Fitting a nanobody to an ABM domain-containing protein

How can one binder satisfy a surface that is both oily and charged? Our target, an ABM domain-containing protein from Actinomycetes, presents aromatic and aliphatic side chains on its helices and strands, alongside acidic residues. Nonpolar groups benefit from burial, while a carboxylate taken out of water needs new partners.

The target sequence is: MHMIMNRIDVPAEDAKAFEATFMESMRATLDGVPGLRRSSLLRPTEEGQPYVSTMEFDSRAGFVAWLRSDSFKAAHSDREAPGMNTSSAIEQYEEIGTITG

The starting nanobody sequence is: EVQLLESGGGEVQPGGSLRLSCAASGFTFSNYSFSWYRQAPGKQREWVSHILTSGSTLYAESVKGRFTISRDNAKNTLYLQMSSLRAEDTAVYYCARLVYRFFINEVVWGQGTLVTVKP

Backbone model:
């Protein structure tokens, strides 16, 4: 399992609009994505912590295929040149073990 | 060029009503979510209301039941209908286009329109 984490610094006054808008985008664009097992948005429980969005793919190849997909392009097609939120940090991980409870 | 232009602000008595408009240009309006924010003198910017691409709406507790956000995708226009206005509603009101996607976090702001509720 290949895990993508995006750490997003969201000002407190933007939290409600951010959550609703991000979840709407996830629901609209991630349904039926090949190799995507699960995607989540995590709200921080402590002040100063970022939000974390996750994507769990069967493999890294699935993630790379998604980056080139029409689904990804549709979600990002209105994108202007990067003047993007630089507080985001995108990280990739391989799962080396899991315990199911 | 992406632009948002608010209008409809002015002076009003307590209990009065105003409708704010936000005219959008330079992008496909129906593909985006929008918020209204406000900023009173000496205060932090405060979120007021949000409308999703689906038309679903959210409100701050301080404005629930008094304010209504709406959109007209054919006219590329966002609205805020304000009723039962109070002195604490006095602020500059901003519309904002919100893009929160996995790799993109972007907010585009309008210039603002002043609402003054006389004491």
């Amino acid at each position: 399992m290949h895990m993508i984490m995006n750490r997003i610094d969201v000002p407190a006054e933007d939290a409600k609009a951010f959550e609703a808008t991000f979840m709407e985008s996830m629901r609209a664009t991630l349904d039926g994505v090949p190799g995507l097992r699960r995607s989540s948005l995590l709200r921080p429980t402590e002040e100063g912590q970022p939000y974390v969005s996750t994507m769990e793919f069967d493999s890294r190849a699935g993630f790379v295929a998604w980056l080139r997909s029409d689904s990804f392009k549709a979600a990002h097609s209105d994108r202007e040149a990067p003047g993007m939120n630089t507080s985001s940090a995108i990280e990739q991980y391989e799962e080396i073990g899991t315990i199911t409870g | 060029e992406v632009q948002l232009l608010e209008s409809g602000g002015g002076e009003v008595q307590p209990g009065g009503s105003l409708r704010l408009s936000c005219a959008a240009s330079g992008f496909t309006f129906s593909n985006y979510s929008f918020s209204w924010y406000r900023q009173a003198p000496g205060k932090q910017r405060e979120w007021v209301s949000h409308i999703l691409t689906s038309g679903s709406t959210l409100y701050a507790e301080s404005v629930k039941g008094r304010f209504t956000i709406s959109r007209d995708n054919a006219k590329n226009t966002l609205y805020l209908q304000m009723s039962s206005l109070r002195a604490e509603d006095t602020a500059v009101y901003y519309c904002a286009r919100l893009v929160y996607r996995f790799f993109i976090n972007e907010v585009v702001w309008g210039q603002g329109t002043l609402v003054t509720v006389k004491p």

Every structure and every effect on binding here is a computed prediction, not a measurement. Numbering runs sequentially along each chain and follows no antibody scheme. All replacements are in the binder, and each mutant is compared with the reference, the best design so far, beginning with the starting nanobody.

How does binding shift, if at all, with Phe103→Glu and Ile104→Ser? It is predicted to shift downward. In the reference, Phe103 of CDR3 nestles among the target's Phe63, Trp66, Leu67, Phe72 and Ile90, while Ile104 rests against target His76 and Arg79. The mutant cannot be placed reliably, so its contacts are unknown. A carboxylate probably suits that oily cluster poorly, and serine offers less surface than isoleucine, but we cannot divide the blame.

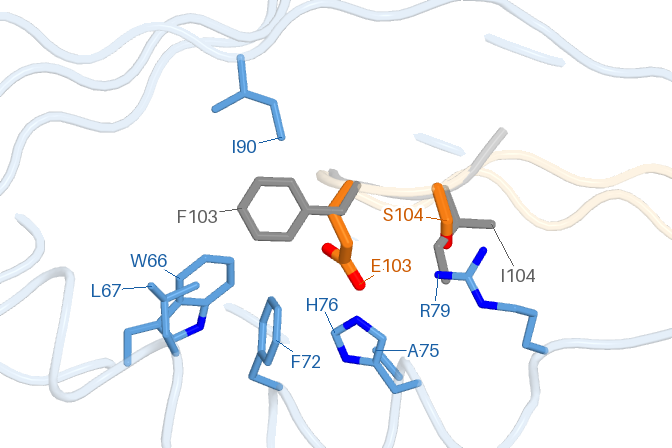
Phe103→Glu and Ile104→Ser, with old side chains in gray, new ones in orange, and target residues including Trp66, Phe72 and His76 in blue. These views use one predicted model apiece and draw its polar contacts as dashes; some don't hold up in repeat predictions, and the text doesn't count them.

Do Asn31→Tyr, Arg101→Ala and Ile104→Leu push affinity up or down? Down, by prediction, and no dependable bound arrangement emerges. Asn31 has no consistent partner, but Arg101 lies against target Ala75 and hydrogen-bonds to its backbone. An alanine side chain cannot make that bond, and leucine changes the shape offered to target His76 and Arg79. Any of the three could be responsible.

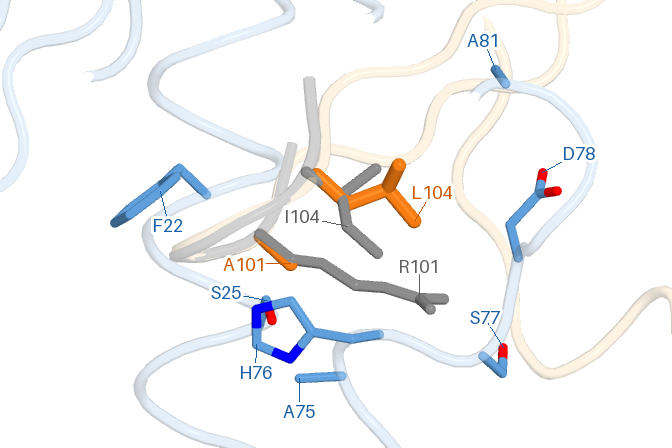
Arg101→Ala and Ile104→Leu, with target Ala75, His76 and Asp78.

What is the binding outcome of Leu52→Val with Thr53→Lys? A predicted reduction. In the reference's CDR2, Leu52 touches Ala20 and Glu24 on a target helix, and Thr53 hydrogen-bonds to that glutamate through both backbone and side chain. Lysine might seem a natural partner for an acid, yet the mutant's position on the target is uncertain. The shorter valine or the longer lysine may disturb this close fit.

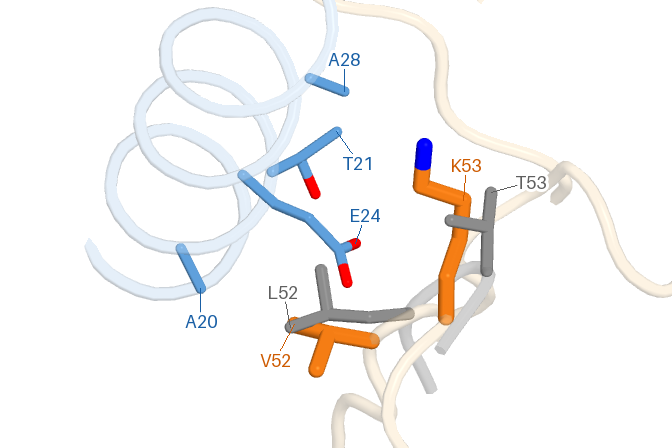
Leu52→Val and Thr53→Lys, with target Ala20, Thr21 and Glu24.

Is binding gained or reduced with Asn31→Phe and Tyr100→Asn? Greatly reduced, the prediction says. Tyr100 in CDR3 lies across target Phe18, Thr21 and Phe22, whereas Asn31 in CDR1 makes no lasting contact. An amide may be poorly satisfied beside those target rings, or a new ring may upset CDR1. Without a trustworthy mutant complex, both remain possible.

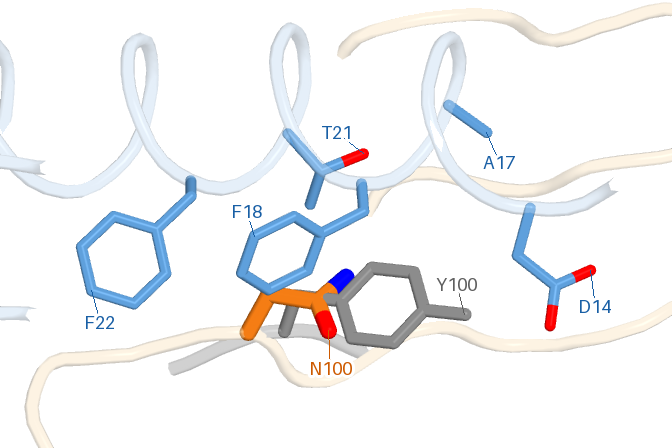
Tyr100→Asn, with target Phe18, Thr21 and Phe22.

Which way, if any, does binding shift with Ser33→Ala and Glu106→Tyr? The modelled shift is upward. Ala33 gives up serine's hydrogen bond to target Glu24 but stays against Thr21. Glu106 has no steady partner, while Tyr106 hydrogen-bonds to target Asp78 and the Glu80 backbone and lies along Glu80, Ala81 and Met84. The binder's Tyr100 also reaches target Ala17. Trading a negative charge for a hydrogen-bonding ring beside an acidic loop plausibly helps, though Ala33 may contribute. Both replacements enter the reference.

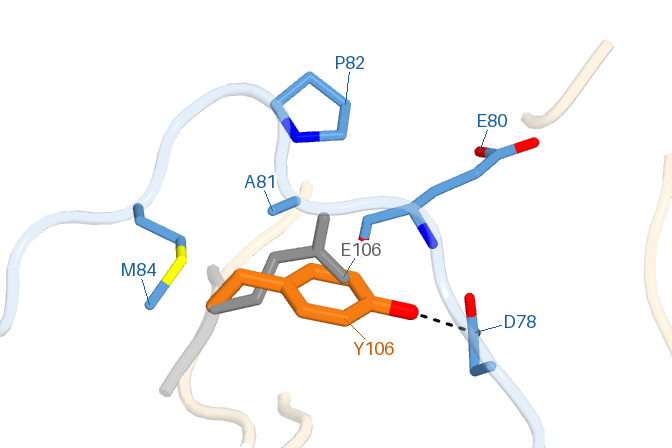
Glu106→Tyr, with target Asp78, Glu80, Ala81 and Met84.

Would you expect Leu52→Tyr, Arg101→Met and Phe102→Leu to push affinity up or down? The computed affinity goes far down, with no reliable structure to inspect. The reference's Phe102 contacts target Ile4, Asn6, Met26, Ser53 and Met55, and its backbone hydrogen-bonds to Asn6. Leucine may fill that space less well. Methionine also lacks arginine's hydrogen-bond donors for target Ala75, and tyrosine could crowd target Ala20 and Glu24.

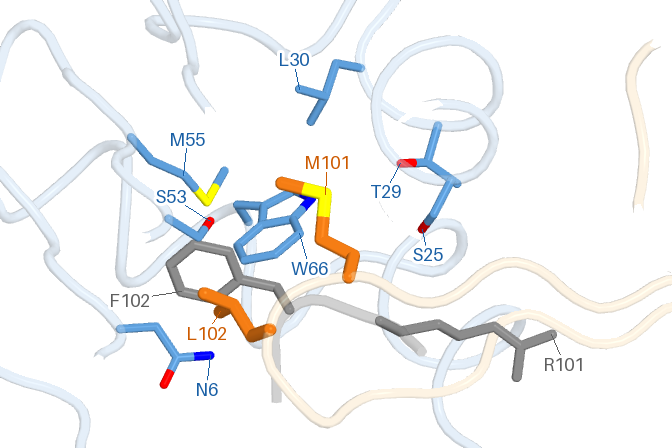
Phe102→Leu and Arg101→Met, with target Asn6, Ser25, Ser53 and Met55.

What comes of Leu52→Ile with Arg101→Met? A large reduction in predicted binding, again without a settled complex. Phe102 is intact here, so its loss need not explain the previous result. Isoleucine moves a branch closer to the backbone beside target Ala20 and Glu24, and methionine removes a positive charge and the bond to target Ala75. Met101 is common to both mutants, which is suggestive, but both also alter position 52.

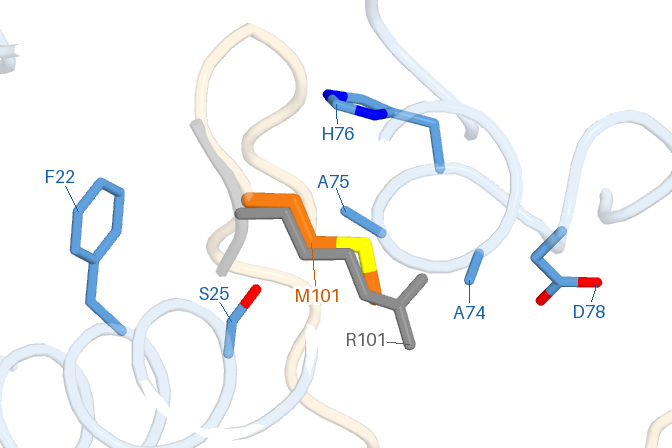
Arg101→Met, with target Ala75, His76 and Asp78.

Is binding gained or reduced with Tyr100→Asp, Arg101→Val and Tyr106→Lys? It is predicted to be sharply reduced. We have only the old contacts to reason from, since the new placement is doubtful. Aspartate would bring charge beside target Phe18 and Phe22, valine cannot reproduce the bond to target Ala75, and lysine removes the ring lying along target Glu80 and Met84. Any attraction between lysine and that acidic loop apparently fails to compensate.

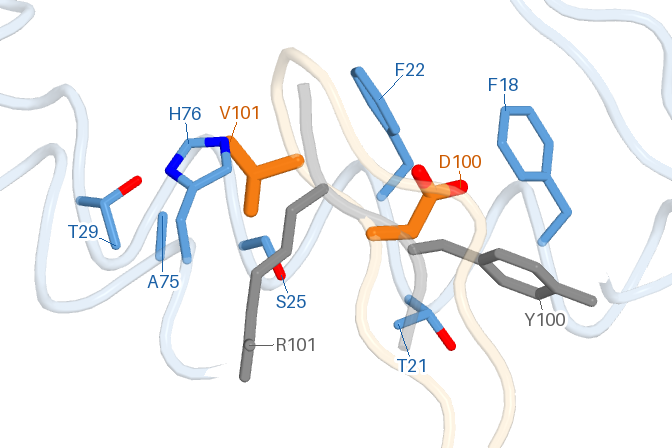
Tyr100→Asp and Arg101→Val, with target Phe18, Phe22 and Ala75.

Can you tell how binding shifts with Tyr32→Pro and Asn105→Ile? It shifts steeply downward in the prediction, leaving the bound geometry unresolved. Proline removes Tyr32's hydrogen bond to target Asp78 and may distort CDR1. Asn105 only grazes target Ile8, Phe18, Met84 and Thr86. Isoleucine looks reasonable among such largely nonpolar neighbours, but its branched shape may not suit the binder's loop.

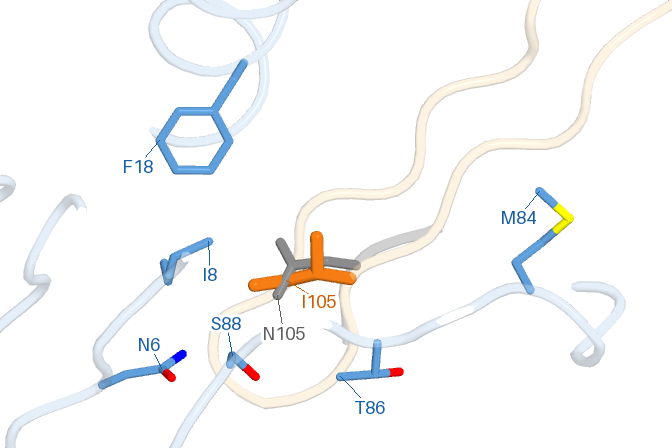
Asn105→Ile, with target Ile8, Phe18, Met84 and Thr86.

Do Thr53→Val, Val107→Ile and Val108→Arg move affinity up or down? Up, as modelled. Val53 loses the hydroxyl's hydrogen bond to target Glu24 but retains the backbone bond and close contact, so the hydroxyl appears dispensable. Position 107 exchanges a light touch on target Gly83 and Asn85 for one on Asp14, and position 108, previously unengaged, now brushes target Ala81 and Pro82. The binder's Leu98 takes over target Ala17 from Tyr100, which gains a backbone hydrogen bond to target Ser25. These modest changes do not clearly explain the gain. All three replacements join the reference.

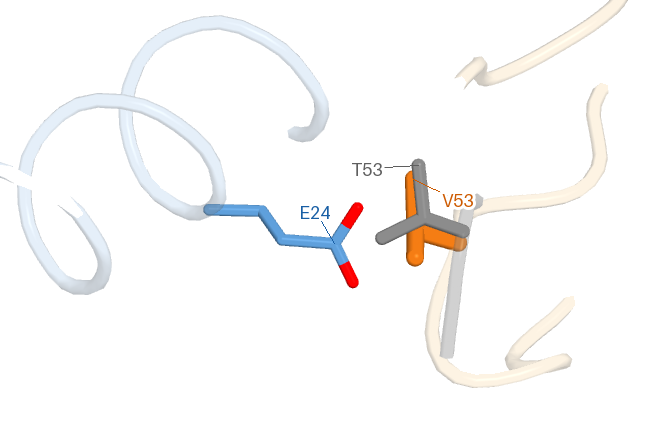
Thr53→Val, with target Glu24.

What is the binding outcome of Ser56→Asp with Tyr100→Ser? No meaningful shift is predicted. Position 56 has no steady contact in either form. Ser100 still touches target Thr21 and Phe22, although it loses Phe18 and the bond to Ser25. Meanwhile the binder's Arg101 forms a salt bridge with target Asp78, and its Phe102 trades target Ile4 for Leu30 and His76. The large ring at 100 seems unnecessary, perhaps because its neighbours adjust. The reference stays.

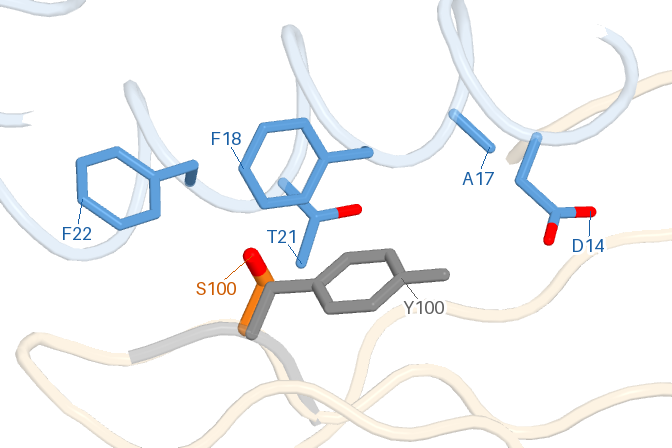
Tyr100→Ser, with target Phe18, Thr21 and Phe22.

Is binding gained or reduced with Arg101→Tyr and Phe103→Tyr? Neither; the computed binding is about the same. Tyr101 loses the hydrogen bond to target Ala75 but makes one to Thr29 and spreads over Ser25, Met26, Ala75 and His76. Tyr103 keeps target Phe72, His76 and Ile90, while losing Phe63, Trp66, Leu67 and the backbone bond to His76. The binder's Phe102 picks up target Phe63, Phe72 and Ile90. Gains and losses may cancel, and neither replacement is kept.

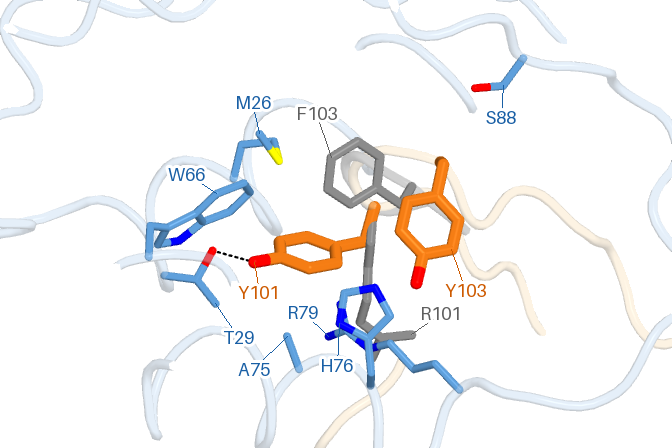
Arg101→Tyr and Phe103→Tyr, with target Met26, Thr29, Trp66 and His76.

How does binding shift, if at all, with Tyr100→Ala and Arg101→Tyr? By prediction it hardly shifts, so the reference stands. Alanine preserves the contacts with target Phe18, Thr21 and Phe22 and the backbone bond to Ser25. Tyr101 rests against target Ser25, Ala75 and His76 without arginine's hydrogen bond. Neither that bond nor the positive charge therefore looks essential, at least when an aromatic ring takes their place.

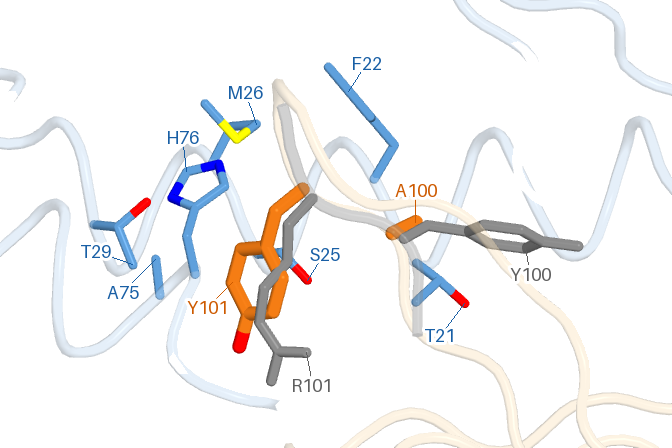
Tyr100→Ala and Arg101→Tyr, with target Thr21, Phe22, Ser25 and His76.

Would Tyr100→Phe and Asn105→Leu push affinity up or down? Far down, in the model. Phe100 keeps target Phe18 and Phe22 and meets Ser25 and Met26, but loses Thr21 and the backbone bond to Ser25. Where asparagine makes only glancing contact, Leu105 presses on target Phe18 and Thr21 and forms a backbone bond to Thr86. Elsewhere, the binder's Ala33 and Leu52 both lose target Thr21. Added nonpolar bulk may be displacing the other loops from that helix, although neither replacement is tested alone.

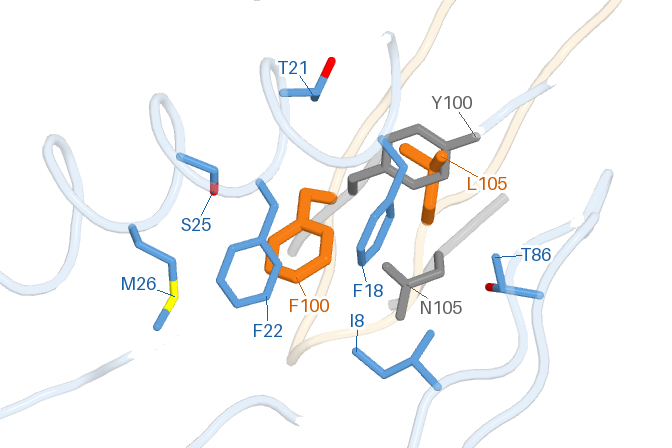
Tyr100→Phe and Asn105→Leu, with target Phe18, Thr21, Met26 and Thr86.

What outcome follows Leu98→Phe with Tyr100→Ser? An improvement in predicted binding. Phe98 retains leucine's contact with target Ala17 and extends to Thr21. Ser100 keeps target Thr21 and the backbone bond to Ser25 while releasing Phe18 and Phe22, and the binder's Asn105 settles against that Phe18. Since Ser100 appears earlier in a neutral mutant, the new ring is a plausible contributor, but it may depend on the room serine leaves. The pair is carried into the reference.

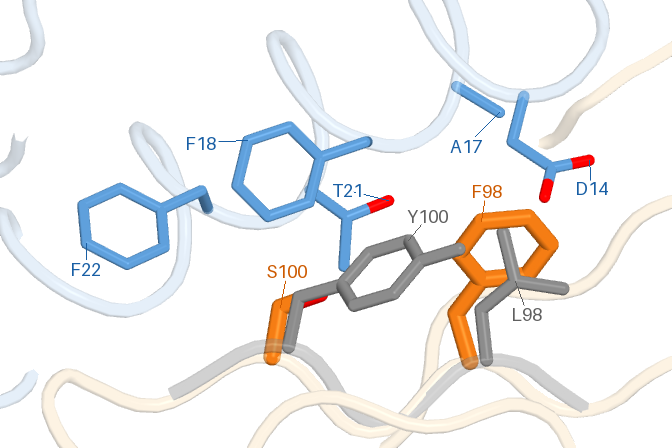
Leu98→Phe and Tyr100→Ser, with target Ala17, Phe18 and Thr21.

Is binding gained or reduced with Phe98→Leu and Tyr106→Glu? Heavily reduced, according to the prediction, so neither is kept. Leu98 touches target Ala17 but no longer Thr21, and the binder's Trp47 loses its contact with that alanine. Tyr106 lies against target Glu80, whereas Glu106 merely skims Arg79, Glu80 and Thr86. Thinner coverage of the helix and repulsion from the acidic loop probably combine.

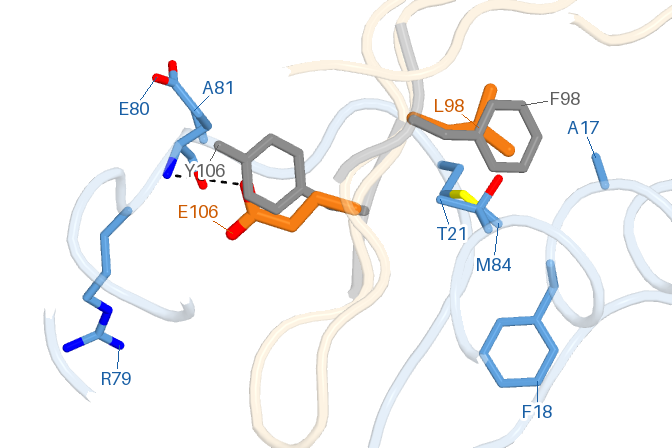
Phe98→Leu and Tyr106→Glu, with target Ala17, Thr21, Arg79 and Glu80.

The best design overall thus carries Ser33→Ala, Thr53→Val, Leu98→Phe, Tyr100→Ser, Glu106→Tyr, Val107→Ile and Val108→Arg. Its predicted binding is far better than that of the starting nanobody, and its interface is modelled with confidence.

Its sequence is: EVQLLESGGGEVQPGGSLRLSCAASGFTFSNYAFSWYRQAPGKQREWVSHILVSGSTLYAESVKGRFTISRDNAKNTLYLQMSSLRAEDTAVYYCARFVSRFFINYIRWGQGTLVTVKP

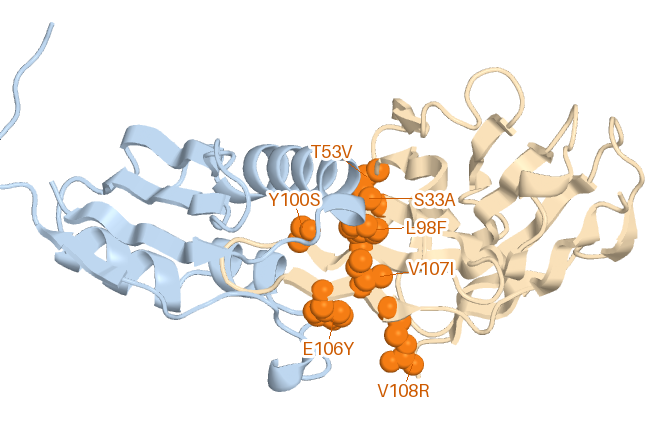
The whole final complex, with the target in pale blue, the binder in pale orange, and side chains that differ from the start as orange spheres.

What, then, does this target want from a binder? The predictions favor an aromatic core in CDR3, with Phe102 against target Met26, Met55 and Trp66, and Phe103 among target Phe63, Trp66, Phe72 and Ile90. Beside them, they favor keeping Ile104 and having arginine or tyrosine at 101, near target Ala75 and His76. At the target's acidic loop, they favor tyrosines at binder positions 32 and 106, facing Asp78 and Glu80, with the binder's Arg97 forming a salt bridge to that glutamate.

Along the target helix that includes Ala17, Thr21 and Glu24, the favored binder pairs Phe98 with a small residue at 100, and supplies close nonpolar contact through Ala33, Trp47, Leu52 and Val53. Its Tyr37, His50 and Ser54 provide hydrogen bonds to target Asp14, Thr21 and Glu24, respectively.

The predictions disfavor mutants with acidic side chains at binder positions 100, 103 or 106, branched nonpolar ones at 105, alanine, valine or methionine at 101, proline at 32, or any tested substitute for Leu52. Because every mutant combines replacements, these warnings apply most firmly to the combinations tried.